User: Here are the two sequences.

Target, an MmcB-related DNA repair protein from Alphaproteobacteria: MGYAPLAEVTLPNGRRADLMALGRKGDIIIVEVKSGLEDFRIDRKWPDYAPYCDGFYFAVAPYFPEGILPDEPGLIVADAFGGAVIREAPVAPLAPARRKALTLAFARLGAMRAAGVKADTL

Starting nanobody: QVQLVESGGGLVQVGGSLRLSCVVSGSTFDLGLMGWYRQAPGKRREMVADITLGGNAEYAGSVKGRFTISRDNAKKTSYLQMNNVKPEDTGVYYCRLRDFEEYWGQGTQVTVSS

This is the structural model for those sequences.
């Protein structure tokens, strides 16, 4: 998809994002993976990711009943070979200063991991 | 520059109630985690409560059921409602904002008297 991903990122508010990705144009997305109905039932915290991305997606397996998820976030269906966007996330653009701060934090976290430093927090 | 200003501290009788307020000013980032910490003399600063932008709160075990954190995002203010206070609640209460940076208030004294 042309995105540079980091897995298991702890956001400044304490939420852990399953995947945070930076696009070639500087757009930032967060993806939360839902594997079972129990995951869906308790996910009332997904709005806490909005301050840290331009768009938010749930990612689910192909057989997952899509109608159970909230209809506002984006939706990705993924398997072992790849994923497809089924519903585009509404775009809530980050303010410019916030985008720069997130991009810098993303880059620093990525660099630390590439150097073998255990780091999970933006 | 970001400033956090606490208010509402003071003397309160055991079993009584007190409400602390924290106003954030000078920030373009008021989307972060707001929280309250406290420090008694000779002890480490400890978490009391925090609350996300979306209103999801967490509490220290010692205050669950007695204290309530809330926030008014339009006013950039967090509140700590302290009910049924105990002597061990005595200390300096600090407001905290965590986003990309961490900011602290100067603290407000709460003294629980018998």
């Amino acid at each position: 998809m042309g995105y540079a991903p980091l897995a298991e990122v702890t956001l400044p508010n304490g939420r852990r994002a399953d995947l945070m990705a930076l696009g070639r144009k500087g757009d930032i997305i967060i993806v939360e993976v839902k594997s079972g109905l129990e995951d869906f039932r308790i996910d009332r915290k997904w709005p806490d990711y909005a301050p840290y991305c331009d768009g938010f997606y749930f990612a689910v397996a192909p057989y997952f009943p899509e109608g159970i998820l909230p209809d506002e976030p984006g939706l990705i269906v993924a398997d072992a070979f790849g994923g497809a966007v089924i519903r585009e996330a509404p775009v809530a653009p980050l303010a410019p200063a916030r985008r720069k701060a997130l991009t810098l934090a993303f880059a620093r976290l990525g660099a630390m991991r590439a150097a073998g430093v255990k780091a999970d927090t933006l | 520059q970001v400033q956090l200003v606490e208010s509402g501290g003071g003397l309160v009788q055991v079993g009584g109630s007190l409400r602390l307020s924290c106003v954030v000013s000078g920030s373009t980032f008021d989307l972060g985690l707001m929280g309250w910490y406290r420090q008694a003399p000779g002890k480490r600063r400890e978490m009391v409560a925090d609350i996300t932008l979306g209103g999801n709160a967490e509490y220290a075990g010692s205050v669950k059921g007695r204290f309530t954190i809330s926030r008014d995002n339009a006013k950039k203010t967090s509140y700590l409602q302290m009910n049924n206070v105990k002597p061990e609640d005595t200390g300096v209460y600090y407001c905290r904002l965590r986003d990309f940076e961490e900011y602290w208030g100067q603290g407000t004294q709460v003294t629980v008297s018998s």

Where does the nanobody sit?

Expert: The target site spans helix residues K45, P47, D48, R98, A101, L102 and A105, strand residue R15, and loop residues P12, N13, R44, P51 and Y52. Numbering runs sequentially along each chain, with no antibody scheme. All structures and binding outcomes here are computed, and none has experimental support.

User: The starting nanobody is our working design. What does L33F+L53K do?

Expert: The pair is predicted to weaken binding greatly. Binder L33 in CDR1 rests against target N13, and binder L53 in CDR2 against target P51. With an aromatic ring and a positive charge replacing these leucines, there is no reliable bound arrangement. Either mutation could be responsible.

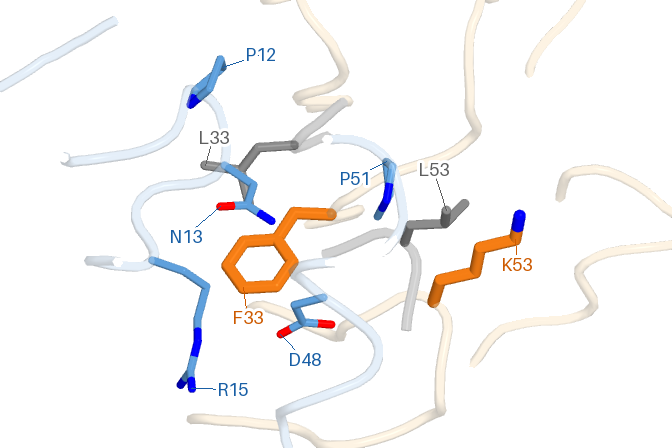
L33F+L53K near target N13 and P51, with old side chains gray, new ones orange and target residues blue. The close-ups each come from a single predicted structure, whose polar contacts are dashed; a bond that most other predictions lack is treated as absent in the text.

User: What about T52E in CDR2?

Expert: Predicted affinity decreases sharply. Binder T52 lies against target D48 and hydrogen bonds to it, whereas the mutant has no dependable placement. Glutamate removes the hydroxyl and brings a negative charge toward an aspartate, so repulsion and a lost hydrogen bond are plausible causes.

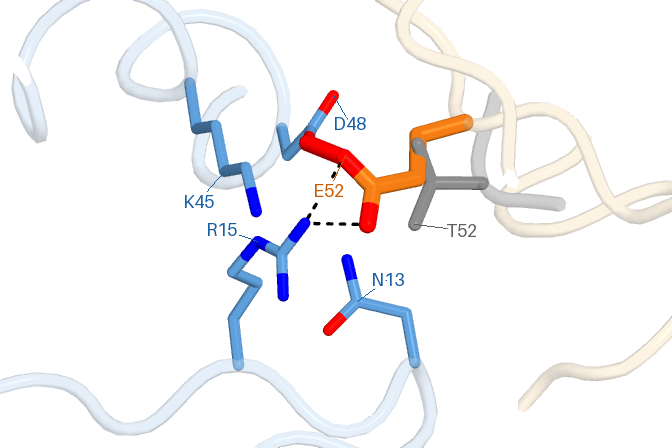
T52E with target N13, R15, K45 and D48.

User: How does L33I+R98N fare?

Expert: It is predicted to bind far more weakly. Isoleucine changes the branching of the side chain facing target N13. Asparagine removes the charge of the binder's own R98, a CDR3 residue that only grazes target P12 and T121. The resulting complex is too uncertain to read, and the two effects cannot be separated.

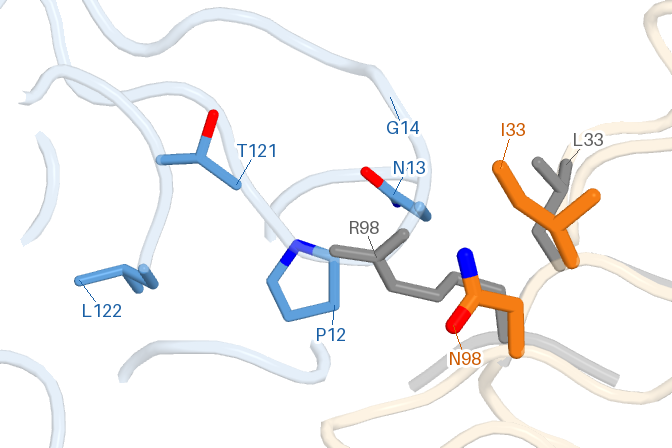
L33I+R98N with target P12, N13 and T121.

User: And F100A, also in CDR3?

Expert: The modelled interaction gets much weaker. Binder F100 nestles among target P12, Y52, A101 and L102, a largely hydrophobic patch well suited to an aromatic ring. Alanine leaves only a methyl group, and no convincing complex forms, suggesting that the ring anchors the nanobody.

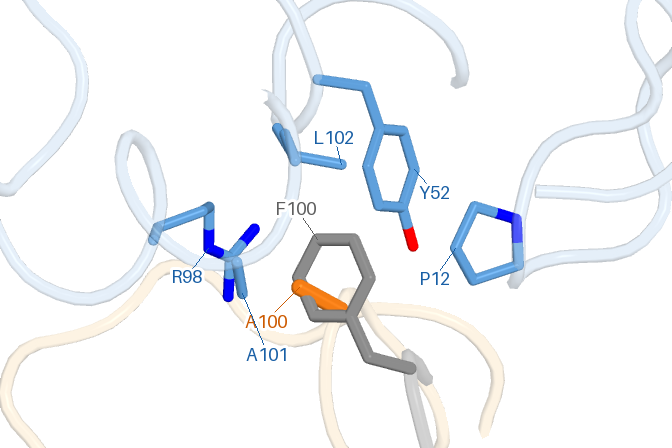
F100A with target P12, Y52, A101 and L102.

User: What happens with L33W?

Expert: This mutation is predicted to weaken binding severely, leaving the nanobody's position unresolved. Tryptophan is much larger and more rigid than the leucine beside target N13, and may not fit. The earlier phenylalanine and isoleucine variants hint that shape matters too, although both carry a second mutation.

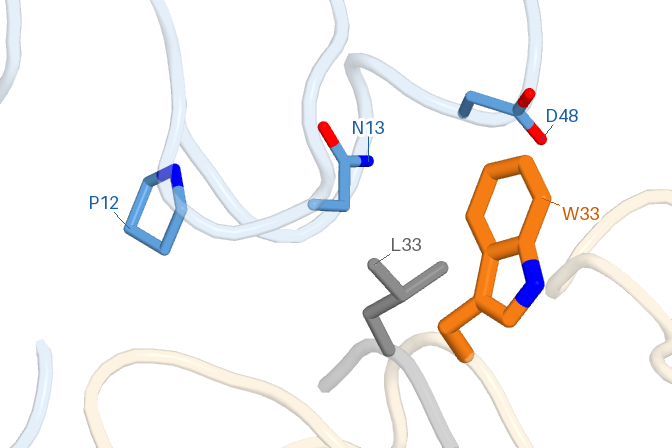
L33W with target P12, N13 and D48.

User: What does R98S do in the binder?

Expert: Predicted affinity decreases, and the bound arrangement becomes uncertain. The arginine only brushes target P12 and T121, so lost contacts explain little. Its length or charge might help shape CDR3, a role that neither serine nor the earlier asparagine would fill.

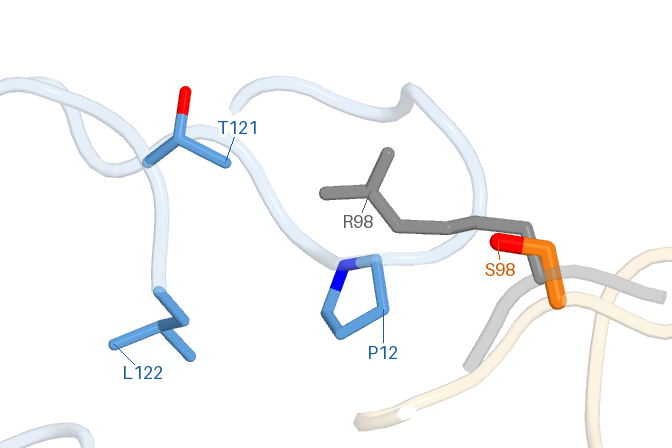
R98S with target P12, T121 and L122.

User: How about F29D+R98K?

Expert: This pair is predicted to strengthen binding, and it enters the working design. In CDR1, binder F29 leans on target A97 and R98, while the new aspartate only skims that arginine, though their opposite charges may attract. In CDR3, lysine keeps the binder's positive charge and a faint contact with target P12. Neither mutation can be credited separately.

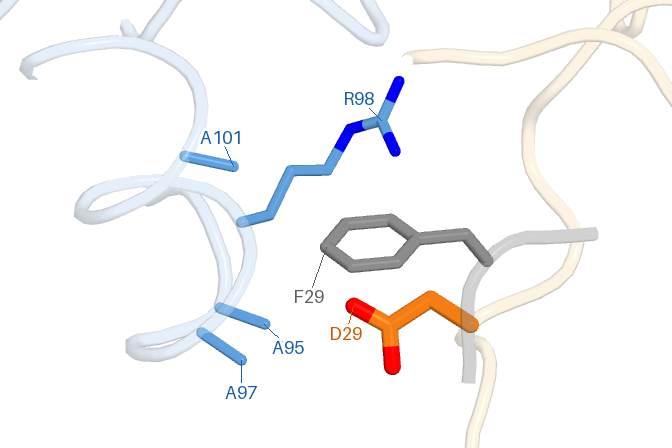
F29D with target A95, A97, R98 and A101.

User: With those carried forward, what does L33H+N56W do?

Expert: The modelled interaction becomes far weaker, with no trustworthy placement. Histidine puts a polar ring where leucine meets target N13. In CDR2, binder N56 sits against target D48 and hydrogen bonds to it, an arrangement that bulky tryptophan is unlikely to reproduce. Both changes are suspects.

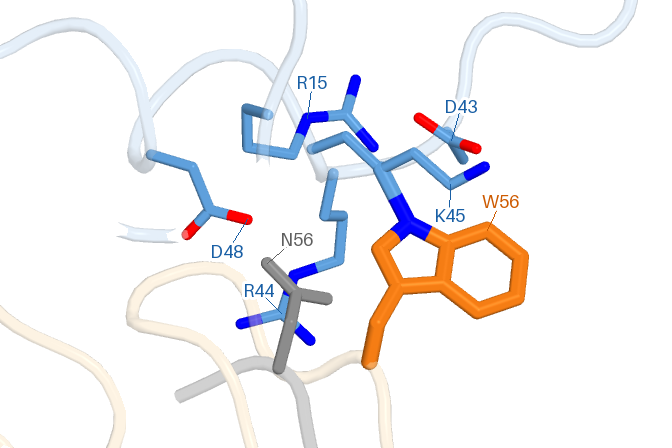
N56W with target R15, R44, K45 and D48.

User: What about D99E in CDR3?

Expert: Predicted affinity decreases steeply. Binder D99 hydrogen bonds to target Y52 and forms a salt bridge with target R98. Glutamate keeps the charge but is one methylene longer, and the complex is no longer well defined. The carboxylate apparently needs precise positioning between its partners.

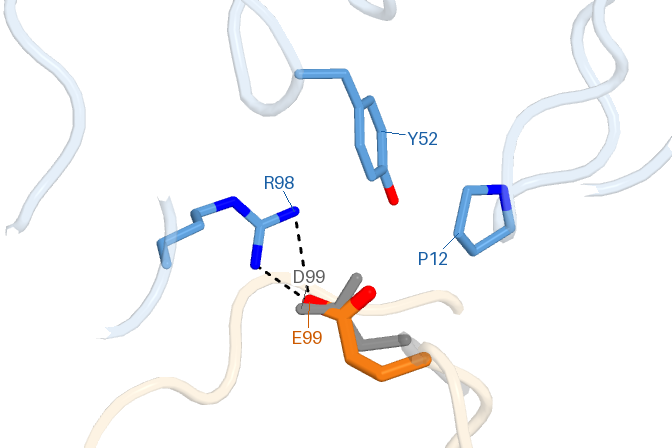
D99E with target P12, Y52 and R98.

User: And T52S+F100H?

Expert: The double mutant is predicted to bind much more weakly and has no clear bound position. Serine keeps the hydroxyl that could bond to target D48 but loses threonine's methyl group. Histidine offers a smaller, more polar ring where binder F100 meets target P12, Y52, R98, A101 and L102. Poorer packing at either position could account for the loss.

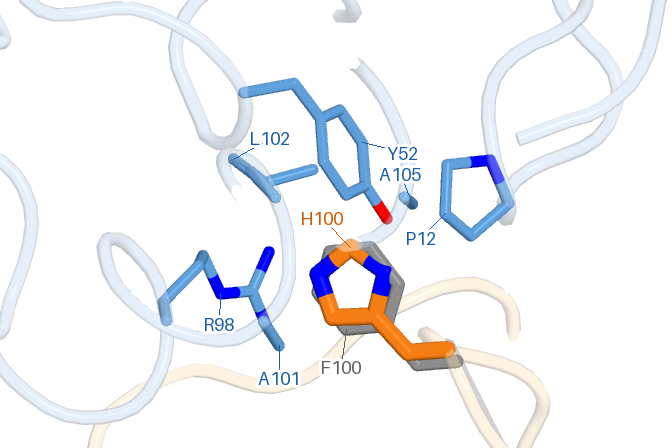
F100H with target P12, Y52, R98, A101 and L102.

User: What does G32A+D99E give?

Expert: The combination is predicted to weaken binding greatly, with no credible complex. Binder G32 in CDR1 lies at the edge of target Y52, the hydrogen bond partner of binder D99. Since D99E alone causes a large predicted loss, this trial shows only that the added methyl group does not rescue it.

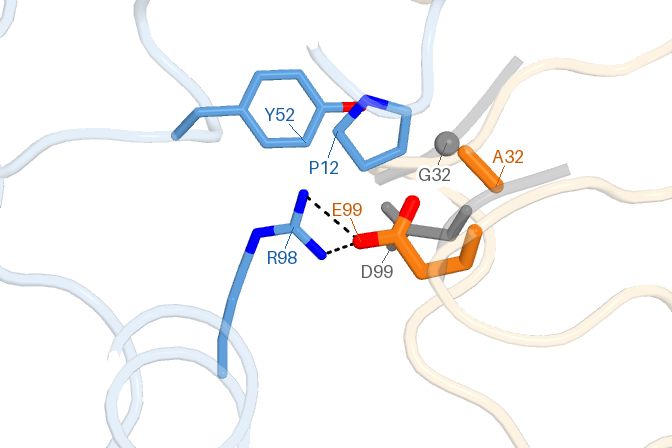
G32A+D99E with target P12, Y52 and R98.

User: How does L53V fare?

Expert: Predicted affinity increases, so valine joins the working design. At this stage binder L53 makes only glancing contact with target P51, and valine does the same, so the contacts do not explain the gain. A shorter hydrophobic side chain may suit the CDR2 loop better.

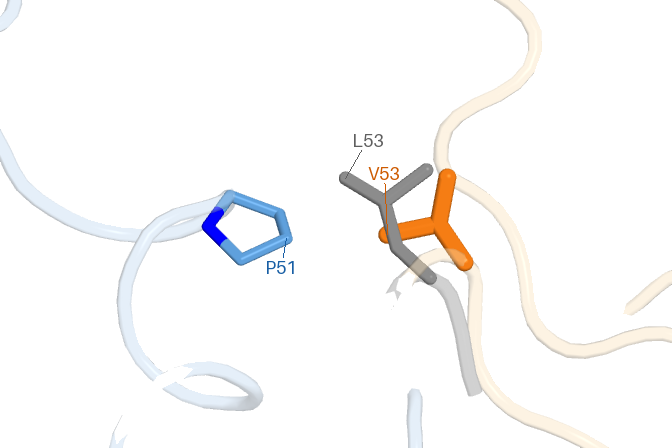
L53V with target P51.

User: What about K98I in the binder?

Expert: The modelled interaction gets weaker. Lysine and isoleucine both just brush target P12, so the contacts offer no explanation. Together with the serine and asparagine trials, this suggests a preference for a long, positive side chain at this CDR3 position.

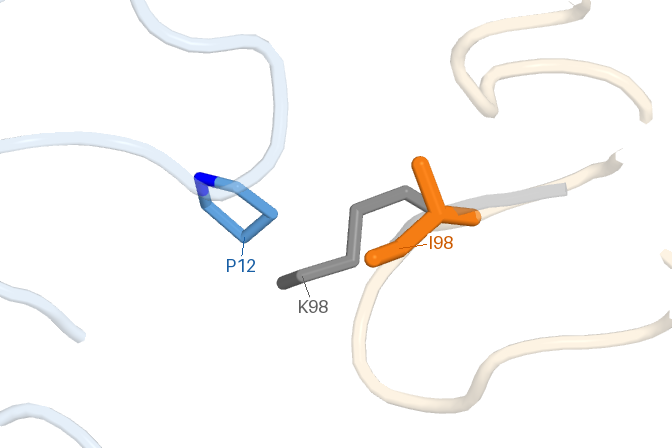
K98I with target P12.

User: And D99A?

Expert: This mutant is predicted to bind far more weakly, and its placement is unreliable. Alanine can make neither the hydrogen bond to target Y52 nor the salt bridge to target R98. Taken with the glutamate result, it implies that both the charge and the reach of aspartate matter.

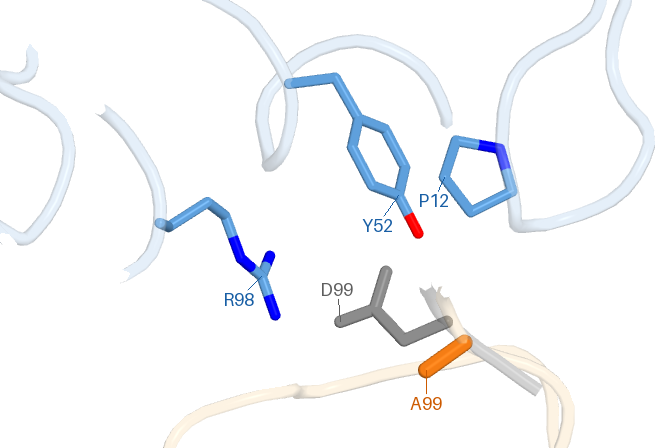
D99A with target P12, Y52 and R98.

User: What does L31I do in CDR1?

Expert: It is predicted to weaken binding. Binder L31 lies against target P51 and R98, and isoleucine keeps the same neighbors, so no lost contact explains the result. Branching closer to the backbone may make the fit less snug.

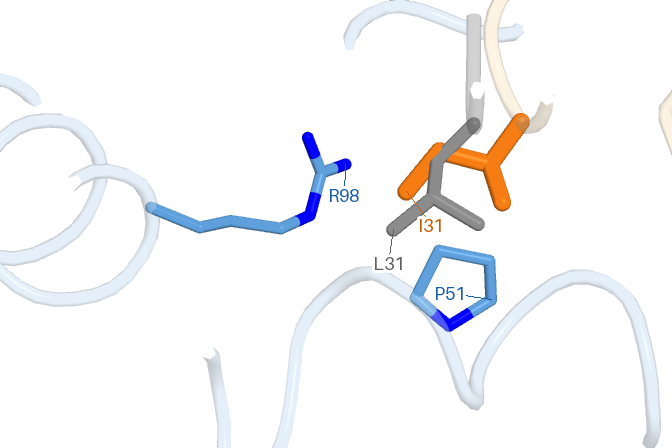
L31I with target P51 and R98.

User: How about D29F+N56S?

Expert: Predicted affinity decreases. In the working design, binder D29 now lies against target R98 and forms a salt bridge with it, whereas the restored phenylalanine makes no persistent target contact. Binder S56 hydrogen bonds to target R15, giving up asparagine's bond and packing with target D48. Either loss could matter.

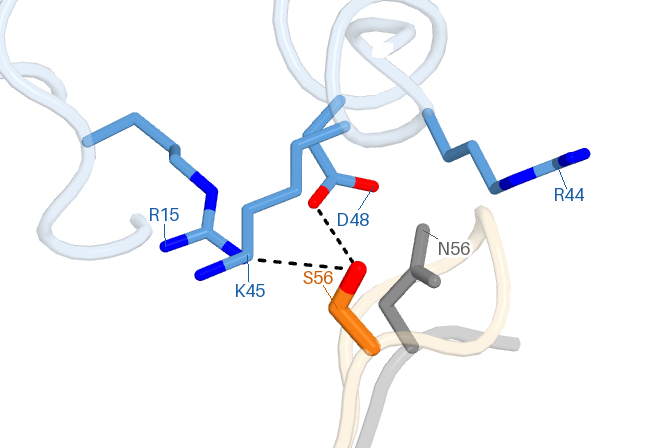
N56S with target R15, R44, K45 and D48.

User: What happens with G54A in CDR2?

Expert: The mutant is predicted to bind more tightly and becomes the working design. Binder G54 has only a marginal contact with target D48 by this point, while alanine settles against target P47. Its methyl group probably adds a small nonpolar contact with the proline ring, and it may also steady the loop.

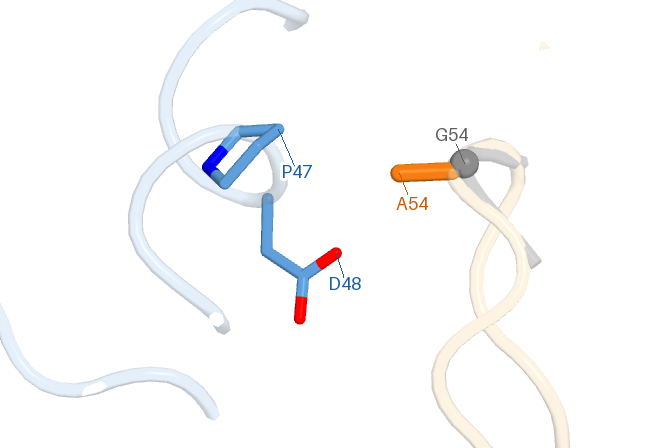
G54A with target P47 and D48.

User: Which design is best overall?

Expert: The one carrying F29D+L53V+G54A+R98K. It is predicted to bind far more tightly than the starting nanobody, with a confidently modelled interface.

Final nanobody: QVQLVESGGGLVQVGGSLRLSCVVSGSTDDLGLMGWYRQAPGKRREMVADITVAGNAEYAGSVKGRFTISRDNAKKTSYLQMNNVKPEDTGVYYCRLKDFEEYWGQGTQVTVSS

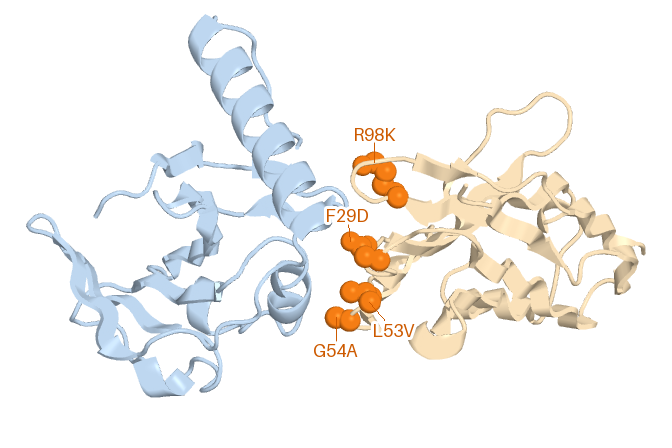
The final complex, with the target pale blue, the binder pale orange and side chains that differ from the start as orange spheres.

User: So what does this target want from a binder?

Expert: In CDR3, the predictions favor a large hydrophobic ring, binder F100, against target P12, Y52, R98, A101, L102 and A105. Beside it they favor a short acid, binder D99, linking target Y52 and R98. Binder position 98 does best with lysine or arginine despite its minimal contact.

In CDR1, they favor leucine at binder 31, against target P51 and R98, and at binder 33, against target N13. Binder D29 also forms a salt bridge with target R98, though its benefit is never isolated.

In CDR2, they favor hydrogen bond donors, binder T52 and N56, facing target D48, and compact nonpolar residues at binder 53 and 54, with A54 against target P47. Binder E58, never varied, pairs with target K45 in the final model.

The predictions argue against an acid at binder 52, a bulky ring at 33, stripping the ring from 100, and lengthening or removing the acid at 99. Even conservative swaps such as L31I and D99E lower predicted affinity, so this site appears to need the right shape as well as the right chemistry.